Side-chain requirements for a nanobody against a bacterial PspA/IM30 family protein

The helical site on this bacterial PspA/IM30 family protein mixes aliphatic side chains with acidic and basic ones. A binder must therefore cover nonpolar surface while leaving the neighboring charges either paired or exposed to water.

Target sequence: MSDLDKMRKKVRKLQLRAAIAKMALQDLVEGLPGKWADIQEVAEKTQAVNAELDVAKRELASMKNLG

Starting nanobody (VHH): EVQLVESGGGLVQPGGSLRLSCAASGFTFSSNDIIHWVRRAPGKGEELVARIDLRDGKTYYADSVKGRFTISADISKNTAYLQMNSLRVEDTAVYYCAREESRGSRYPGSGNVDHWGQGTLVTVSS

Predicted structure:
């Protein structure tokens, strides 16, 4: 498997994880104020996965420009 | 080797039904797991379709599938299912299942999502 293909798979896995995290955040919003104690955990997890996804997307874009 | 294996996809007419399966391989589902179904339609991003929290049996469905899709799991068979009824052309997508270990986490989706499958293709076309 090429390095480009490995990076594409990494981005896809992160996109799946980010979609799951987004729904957790939306579910938290639907459950406020009762779920107020979960805000920090959900926000931190959502931020972490999206930050990792952003880095991976930038790396993938850089690899595609080498041509 | 640890993985999830999706099956049950195929070609179906609008209004039809399919049942997708998600079998764990190399590990066992537990009552602390959360199972997600996520789909990717052509030219679109990922959409969470359904999830079931095995700790308490609570389910969630995207608005686009509510009333038509039902998620379930049978821990004794190490398998989760997605029953899809009243299928529409816009349900055409690759469907993935994913497992989240929820031990120590109070909120579905905030845990470690560490296993998912290769996907199974569902095509709804007349």
């Amino acid at each position: 498997m090429s390095d480009l293909d490995k990076m594409r798979k990494k981005v896809r896995k992160l996109q799946l994880r980010a979609a799951i995290a987004k729904m957790a955040l939306q579910d938290l919003v639907e459950g406020l104020p009762g779920k107020w104690a979960d805000i920090q955990e959900v926000a931190e997890k959502t931020q972490a996965v999206n930050a990792e996804l952003d880095v991976a997307k930038r790396e993938l874009a850089s690899m595609k420009n080498l041509g | 080797e640890v993985q999830l294996v999706e099956s049950g996809g195929g070609l179906v007419q609008p209004g039809g039904s399919l049942r997708l399966s998600c079998a764990a391989s190399g590990f066992t589902f537990s009552s602390n797991d959360i199972i997600h179904w996520v789909r990717r339609a052509p030219g679109k991003g990922e959409e969470l379709v359904a999830r079931i929290d095995l700790r308490d049996g609570k389910t969630y469905y995207a608005d686009s599938v509510k009333g038509r899709f039902t998620i379930s799991a049978d821990i004794s068979k190490n398998t989760a299912y997605l029953q899809m009824n009243s299928l529409r052309v816009e349900d055409t997508a690759v469907y993935y299942c994913a497992r989240e270990e929820s031990r120590g986490s109070r909120y579905p989706g905030s845990g470690n999502v560490d296993h998912w499958g290769q996907g199974t293709l569902v095509t709804v076309s007349s």

Numbering is sequential along each chain, with no antibody scheme, and residues belong to the binder unless marked as the target's. Initially, the framework covers target L16, I20 and M23, R51 in CDR2 pairs with target D27, and the CDR3 loop reaches target D38, V42 and K45. Each variant is compared with the parent sequence, the best design up to that point. All structures and binding effects are computed estimates that await experimental testing.

1. R106Y+Y107F+P108S+G109A alters four consecutive CDR3 residues. R106 forms a salt bridge with target D38, Y107 lies against target L28, K35, D38 and V42, and P108 and G109 graze target A24. The variant is predicted to diminish binding and is set aside. No reliable complex emerges, so loss of the salt bridge is only one possible cause.

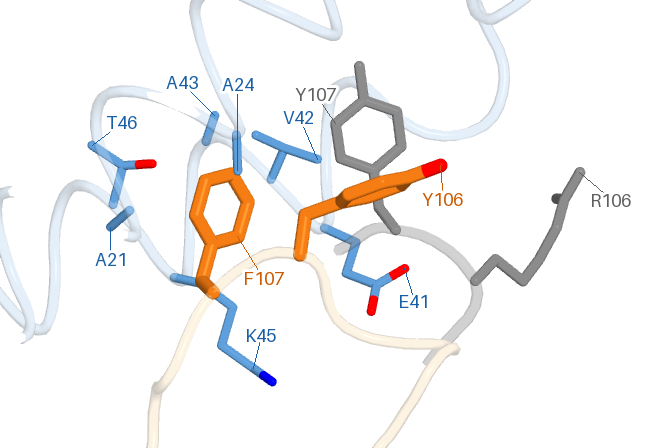
Y107F+R106Y is overlaid on the parent pose near target E41, V42 and K45, with old side chains gray, new ones orange and target residues blue. Dashes in these pictures mark polar contacts in a single prediction; the text goes by what most predictions agree on, which may be fewer bonds.

2. S105T+R106P+Y107K+G111L replaces the same salt bridge and aromatic contact, along with two residues lacking steady contacts. The combination is computed to be unfavorable. Its placement is uncertain, but proline may distort the loop, and lysine may substitute poorly for a ring beside target L28 and V42.

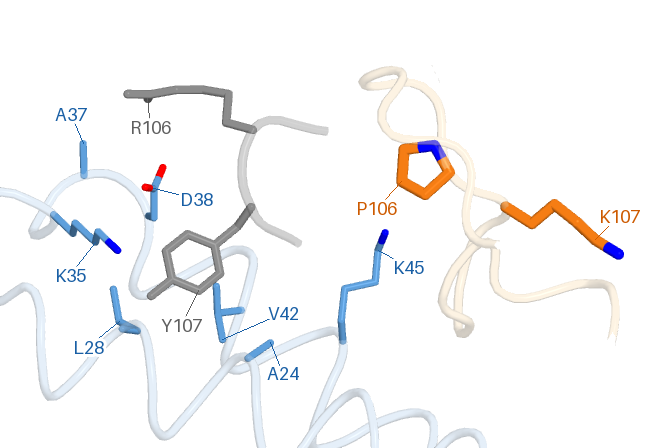
Y107K+R106P is overlaid on the parent pose beside target L28, K35, D38 and V42.

3. R51L+S105F+Y107I+P108T changes the partner of target D27, the tyrosine against target L28 and V42, and two residues with little or no contact. These mutations are predicted to diminish binding, and the starting design remains the parent sequence. No dependable pose results, though losing both a charge pair and aromatic packing could be responsible.

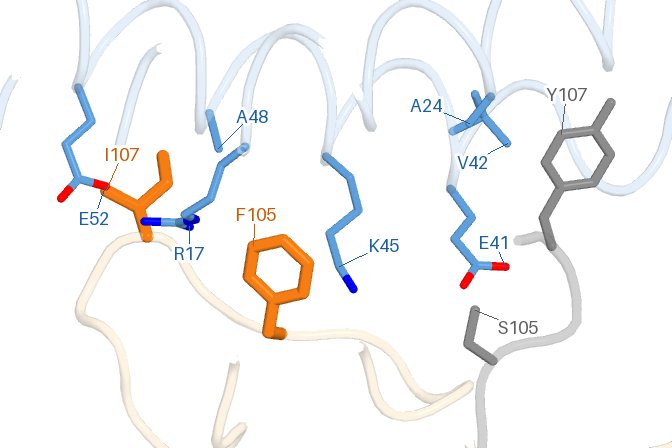
Y107I+S105F is superposed on the parent pose near target E41, V42 and K45.

4. S110V replaces a serine that touches target K45 and forms a backbone hydrogen bond with it. The mutation is predicted to boost binding greatly and is carried forward. Valine contacts target E41, V42 and K45, while Y107 gains a hydrogen bond to target K35 and framework W116 reaches target I20. The branched nonpolar side chain probably suits the surface formed by target V42 and the methylene groups of its charged neighbors.

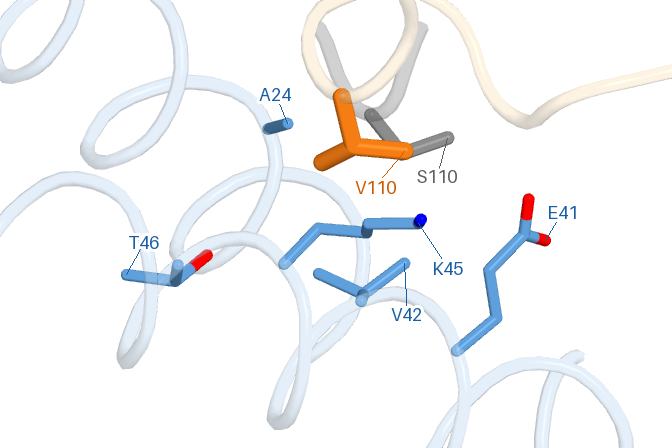
S110V is shown with target E41, V42 and K45.

5. D53L+S102L+R106Y+N112P changes three residues without steady contacts and R106, which now lies near the like charge of target K45. Computed to be favorable, this variant becomes the parent sequence. Y106 rests against target K45, and G109 and G111 gain backbone hydrogen bonds to target R17. Reduced repulsion or stiffening by proline may help, but no mutation's contribution is isolated.

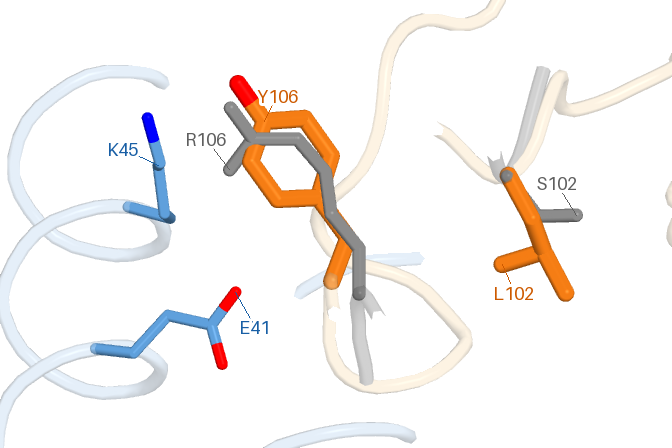
R106Y+S102L is shown with target E41 and K45.

6. R51Y+Y107I+G109W+G111E replaces the arginine paired with target D27, both glycines bonded to target R17, and Y107, which now adds hydrogen bonds with target D27, L28, K35 and E41 to its packing. The variant is predicted to diminish binding sharply and yields no credible complex. Isoleucine cannot reproduce the hydroxyl's bonds, and larger residues may not fit where the glycines sit.

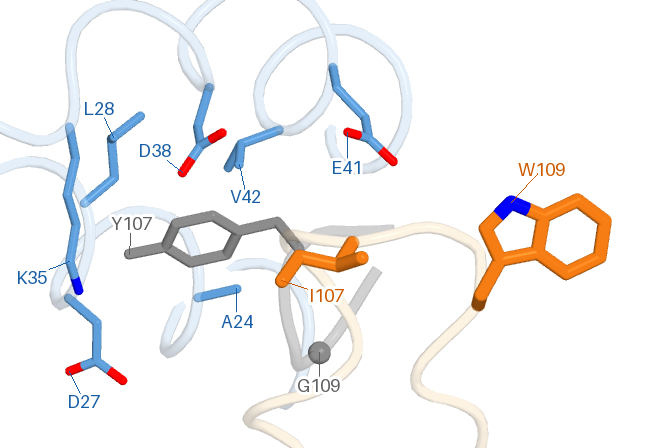
Y107I+G109W appears among target D27, L28, K35 and D38.

7. R103K+P108S+G109A+V110S affects the valine against target V42 and K45 and a glycine bonded to target R17. P108 only brushes target A24, and R103 has no steady partner. The set is computed to be strongly unfavorable, with no well-defined pose. Reversing the earlier valine gain is a likely contributor, although the other mutations may add to the loss.

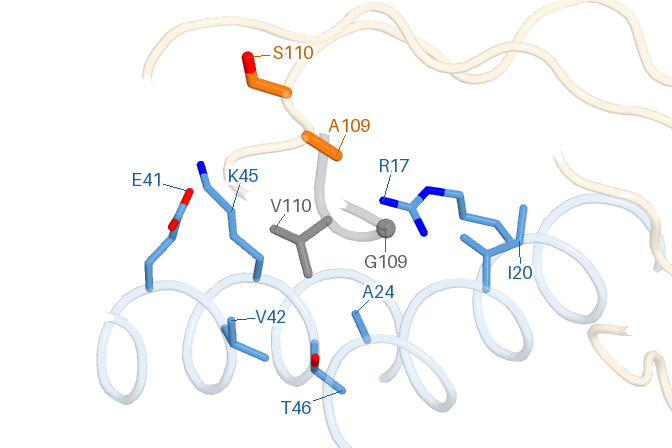
V110S+G109A is overlaid on the parent pose near target R17, V42 and K45.

8. I34V+E101N+S105A+Y106R changes two noncontacting residues in CDR1 and CDR3, a serine grazing target E41, and the tyrosine against target K45. Binding is predicted to be essentially unchanged, and the parent sequence is retained. R106 touches target E41 and forms a backbone hydrogen bond to it as Y107 loses its own, while Y60 gains a bond to target E30. These exchanges may balance, suggesting that position 106 does not require tyrosine.

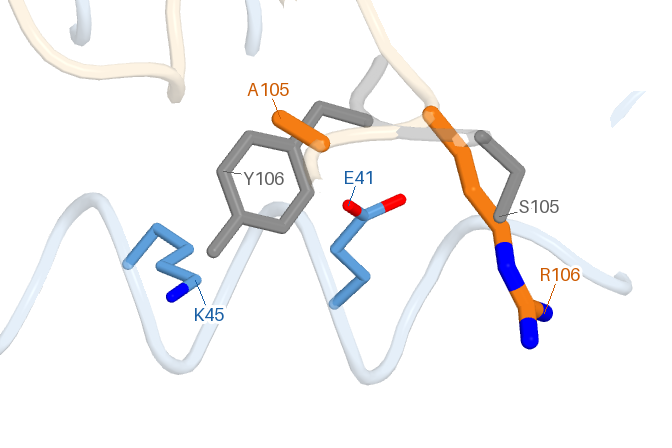
Y106R+S105A is drawn with target E41 and K45.

9. S105H+Y106H+Y107H+V110E replaces the serine near target E41, both loop tyrosines, and the valine that shares target V42 with Y107. The result is computed to be highly unfavorable. The binder cannot be placed reliably, but histidine lacks the reach of Y107, and glutamate would bring charge to a partly nonpolar patch beside target E41.

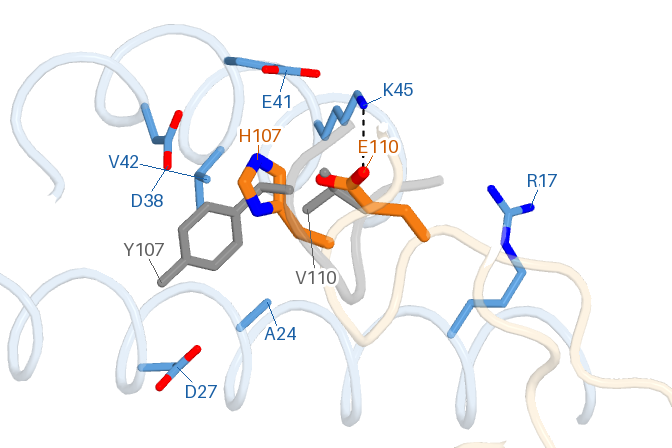
Y107H+V110E is shown near target D27, E41, V42 and K45.

10. G109D adds an acidic side chain where the backbone hydrogen-bonds to target R17. This single mutation is predicted to diminish binding severely, leaving no trustworthy pose. Although aspartate could in principle pair with arginine, the position probably requires the small size or backbone freedom of glycine.

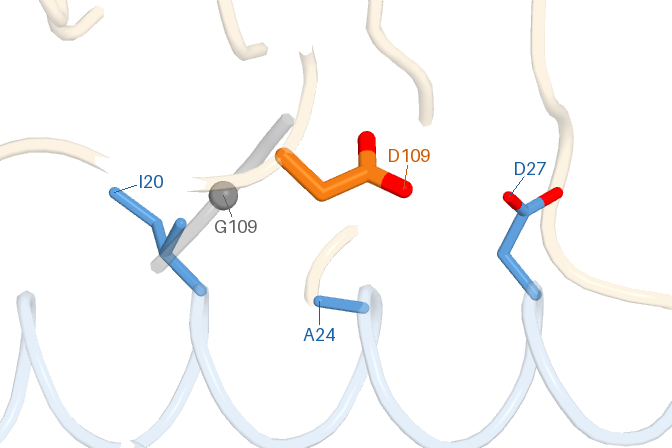
G109D is shown beside target I20, A24 and D27.

11. G111W places a large aromatic ring on the other glycine bonded to target R17. It is computed to be strongly unfavorable. No clear binding geometry emerges, and the indole may keep the loop from approaching the helix closely enough for that backbone bond.

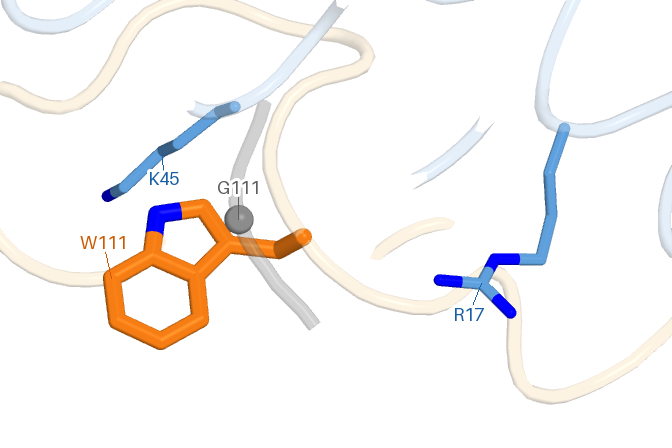
G111W appears with target R17 and K45.

12. R51Y+S105R+Y106W+Y107R changes the residues meeting target D27, E41 and K45, respectively, together with the extensively bonded Y107. The variant is predicted to diminish binding greatly. R107 forms salt bridges with target D27 and D38 but approaches the positive target K35. Y51 touches target M23, R105 and W106 find no steady partners, and G109 loses its bond to target R17. The new charge pairs apparently cannot repay the lost packing and hydrogen bonds.

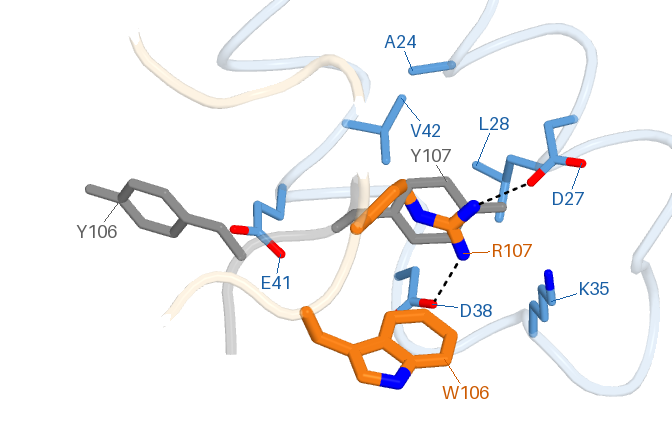
Y107R+Y106W is drawn among target D27, L28, K35 and D38.

13. L102S+Y106R+V110S+P112D replaces two noncontacting residues, the tyrosine on target K45, and the valine on target V42 and K45. Together they are computed to be highly unfavorable. R106 pairs with target E41, but S110 only skims target A24 and K45, and Y107 trades hydrogen bonds to target D27 and L28 for one to target D38. Because variant 8 tolerates Y106R, losing the valine is the likelier cause, though the other mutations may contribute.

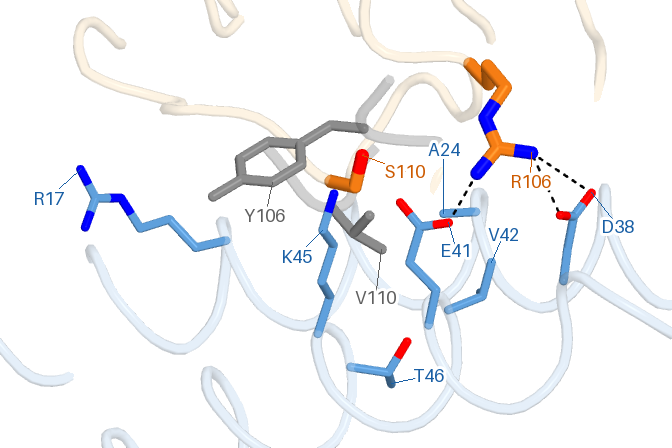
V110S+Y106R is shown with target D38, E41, V42 and K45.

14. R103T+Y106R+P108G+V110S again changes the residues against target V42 and K45, now with the noncontacting R103 and the proline near target A24. The combination is predicted to diminish binding markedly and gives no reliable complex. Serine probably sacrifices nonpolar contact, and replacing proline with glycine may also loosen the loop.

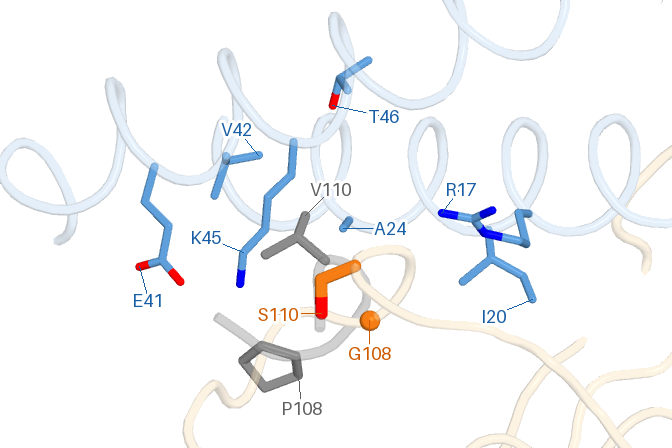
V110S+P108G appears near target A24, V42 and K45.

15. G109I substitutes a branched hydrocarbon at a glycine whose backbone bonds to target R17. The mutation is computed to be strongly unfavorable, and the pose is unresolved. Since aspartate and isoleucine fare similarly, crowding or backbone strain is a better explanation than charge.

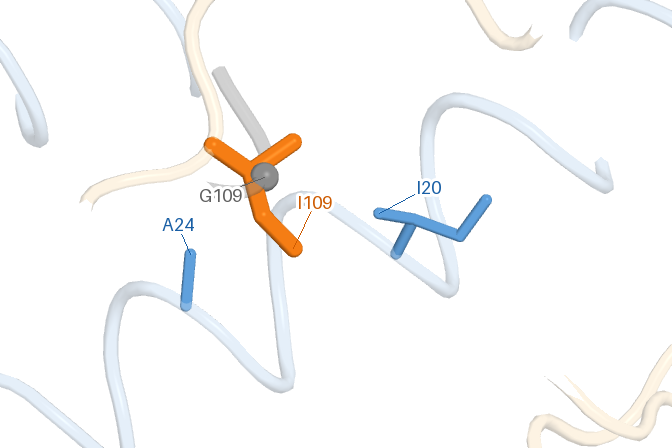
G109I is drawn beside target I20 and A24.

16. I34V+K58T+E101N+R103I spans all three CDRs, at positions without steady target contacts. The variant is predicted to boost binding and becomes the parent sequence. The new residues also lack steady partners, so contacts do not explain the gain. I34V and E101N occur in the neutral variant 8, which hints at a role for K58T or R103I without isolating either.

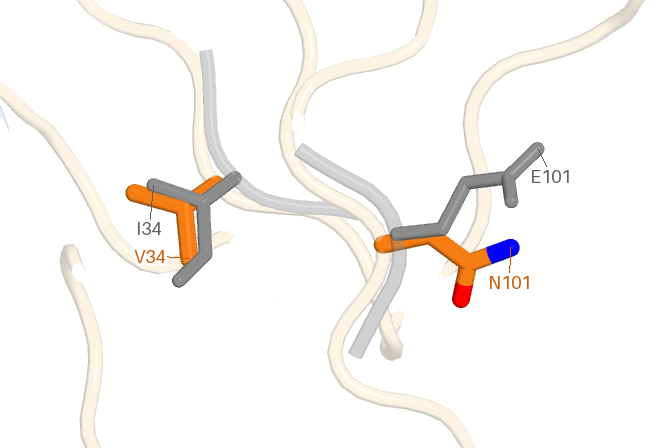
I34V+E101N is shown, with no target residue close enough to draw.

17. A98V+Y106R+Y107R+P108W replaces both contacting loop tyrosines, an alanine grazing target I20, and a proline grazing target M23 and A24. It is computed to be highly unfavorable. V98 contacts target L16 and I20, W108 covers target I20, M23, A24 and D27, and R106 makes only glancing contact. R107 again pairs with target D27 and D38 near the like charge of target K35, while R51 loses its salt bridge. Added nonpolar contact seemingly cannot offset disruption around Y107 and R51.

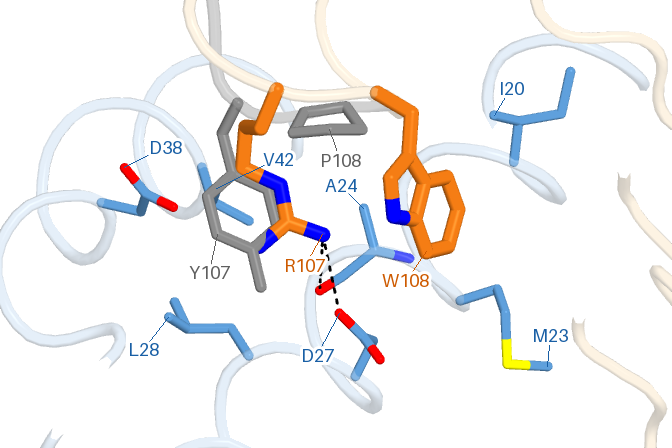
Y107R+P108W is shown among target I20, M23, D27 and D38.

18. V110D exchanges the valine against target E41, V42 and K45 for an acid of similar size. This is predicted to diminish binding severely, with no dependable pose, and the parent sequence stands. The cost of desolvating a carboxylate beside target V42 and E41 probably outweighs any attraction to target K45.

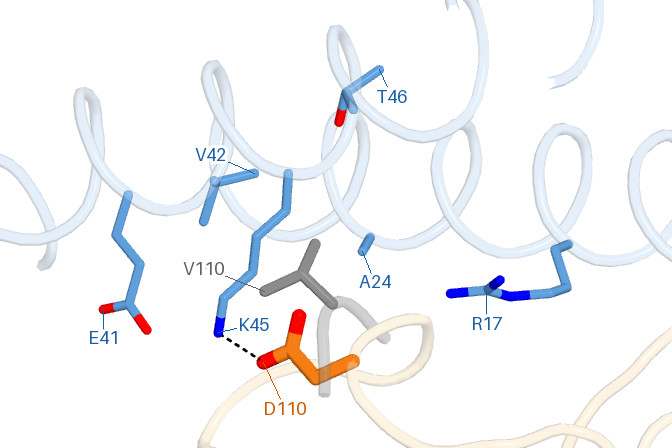
V110D appears with target E41, V42 and K45.

The best design is variant 16, which carries the mutations of variants 4, 5 and 16: I34V+D53L+K58T+E101N+S102L+R103I+R106Y+S110V+N112P. It is predicted to bind far better than the starting design, and its interface is modelled with confidence.

Final sequence: EVQLVESGGGLVQPGGSLRLSCAASGFTFSSNDVIHWVRRAPGKGEELVARILLRDGTTYYADSVKGRFTISADISKNTAYLQMNSLRVEDTAVYYCARENLIGSYYPGVGPVDHWGQGTLVTVSS

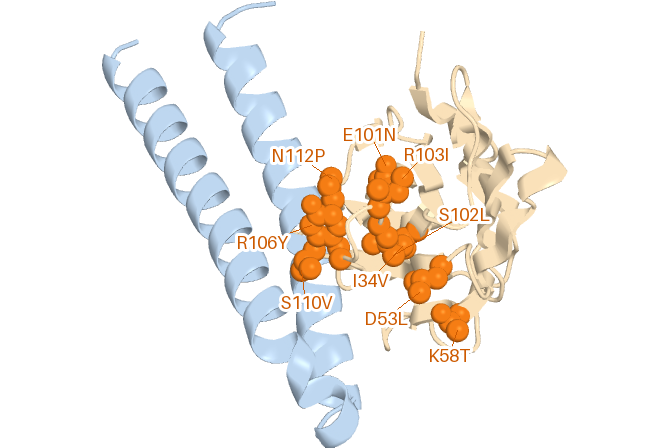
The final complex shows the target in pale blue and the binder in pale orange, with side chains that differ from the start as orange spheres.

Against this target, the predictions favor a broad, largely nonpolar contact beside a closely fitted CDR3. H36, V38, L48, Y60, Y96 and W116 cover target L16, I20 and M23, although no variant tests them. R51 supplies a positive partner for target D27. Tyrosine appears best suited to position 107, where it combines packing against target L28 and V42 with hydrogen bonds to target D27 and K35. The evidence for positions 51 and 107 comes only from combined mutations.

The clearest predicted preferences are for a compact nonpolar valine at 110 and for glycine at 109 and 111, where the backbone meets target R17. Position 106 is more permissive, accommodating tyrosine or arginine in a suitable background. The predictions argue against enlarging either glycine, placing serine or an acid at 110, or trading the ring at 107 for additional salt bridges.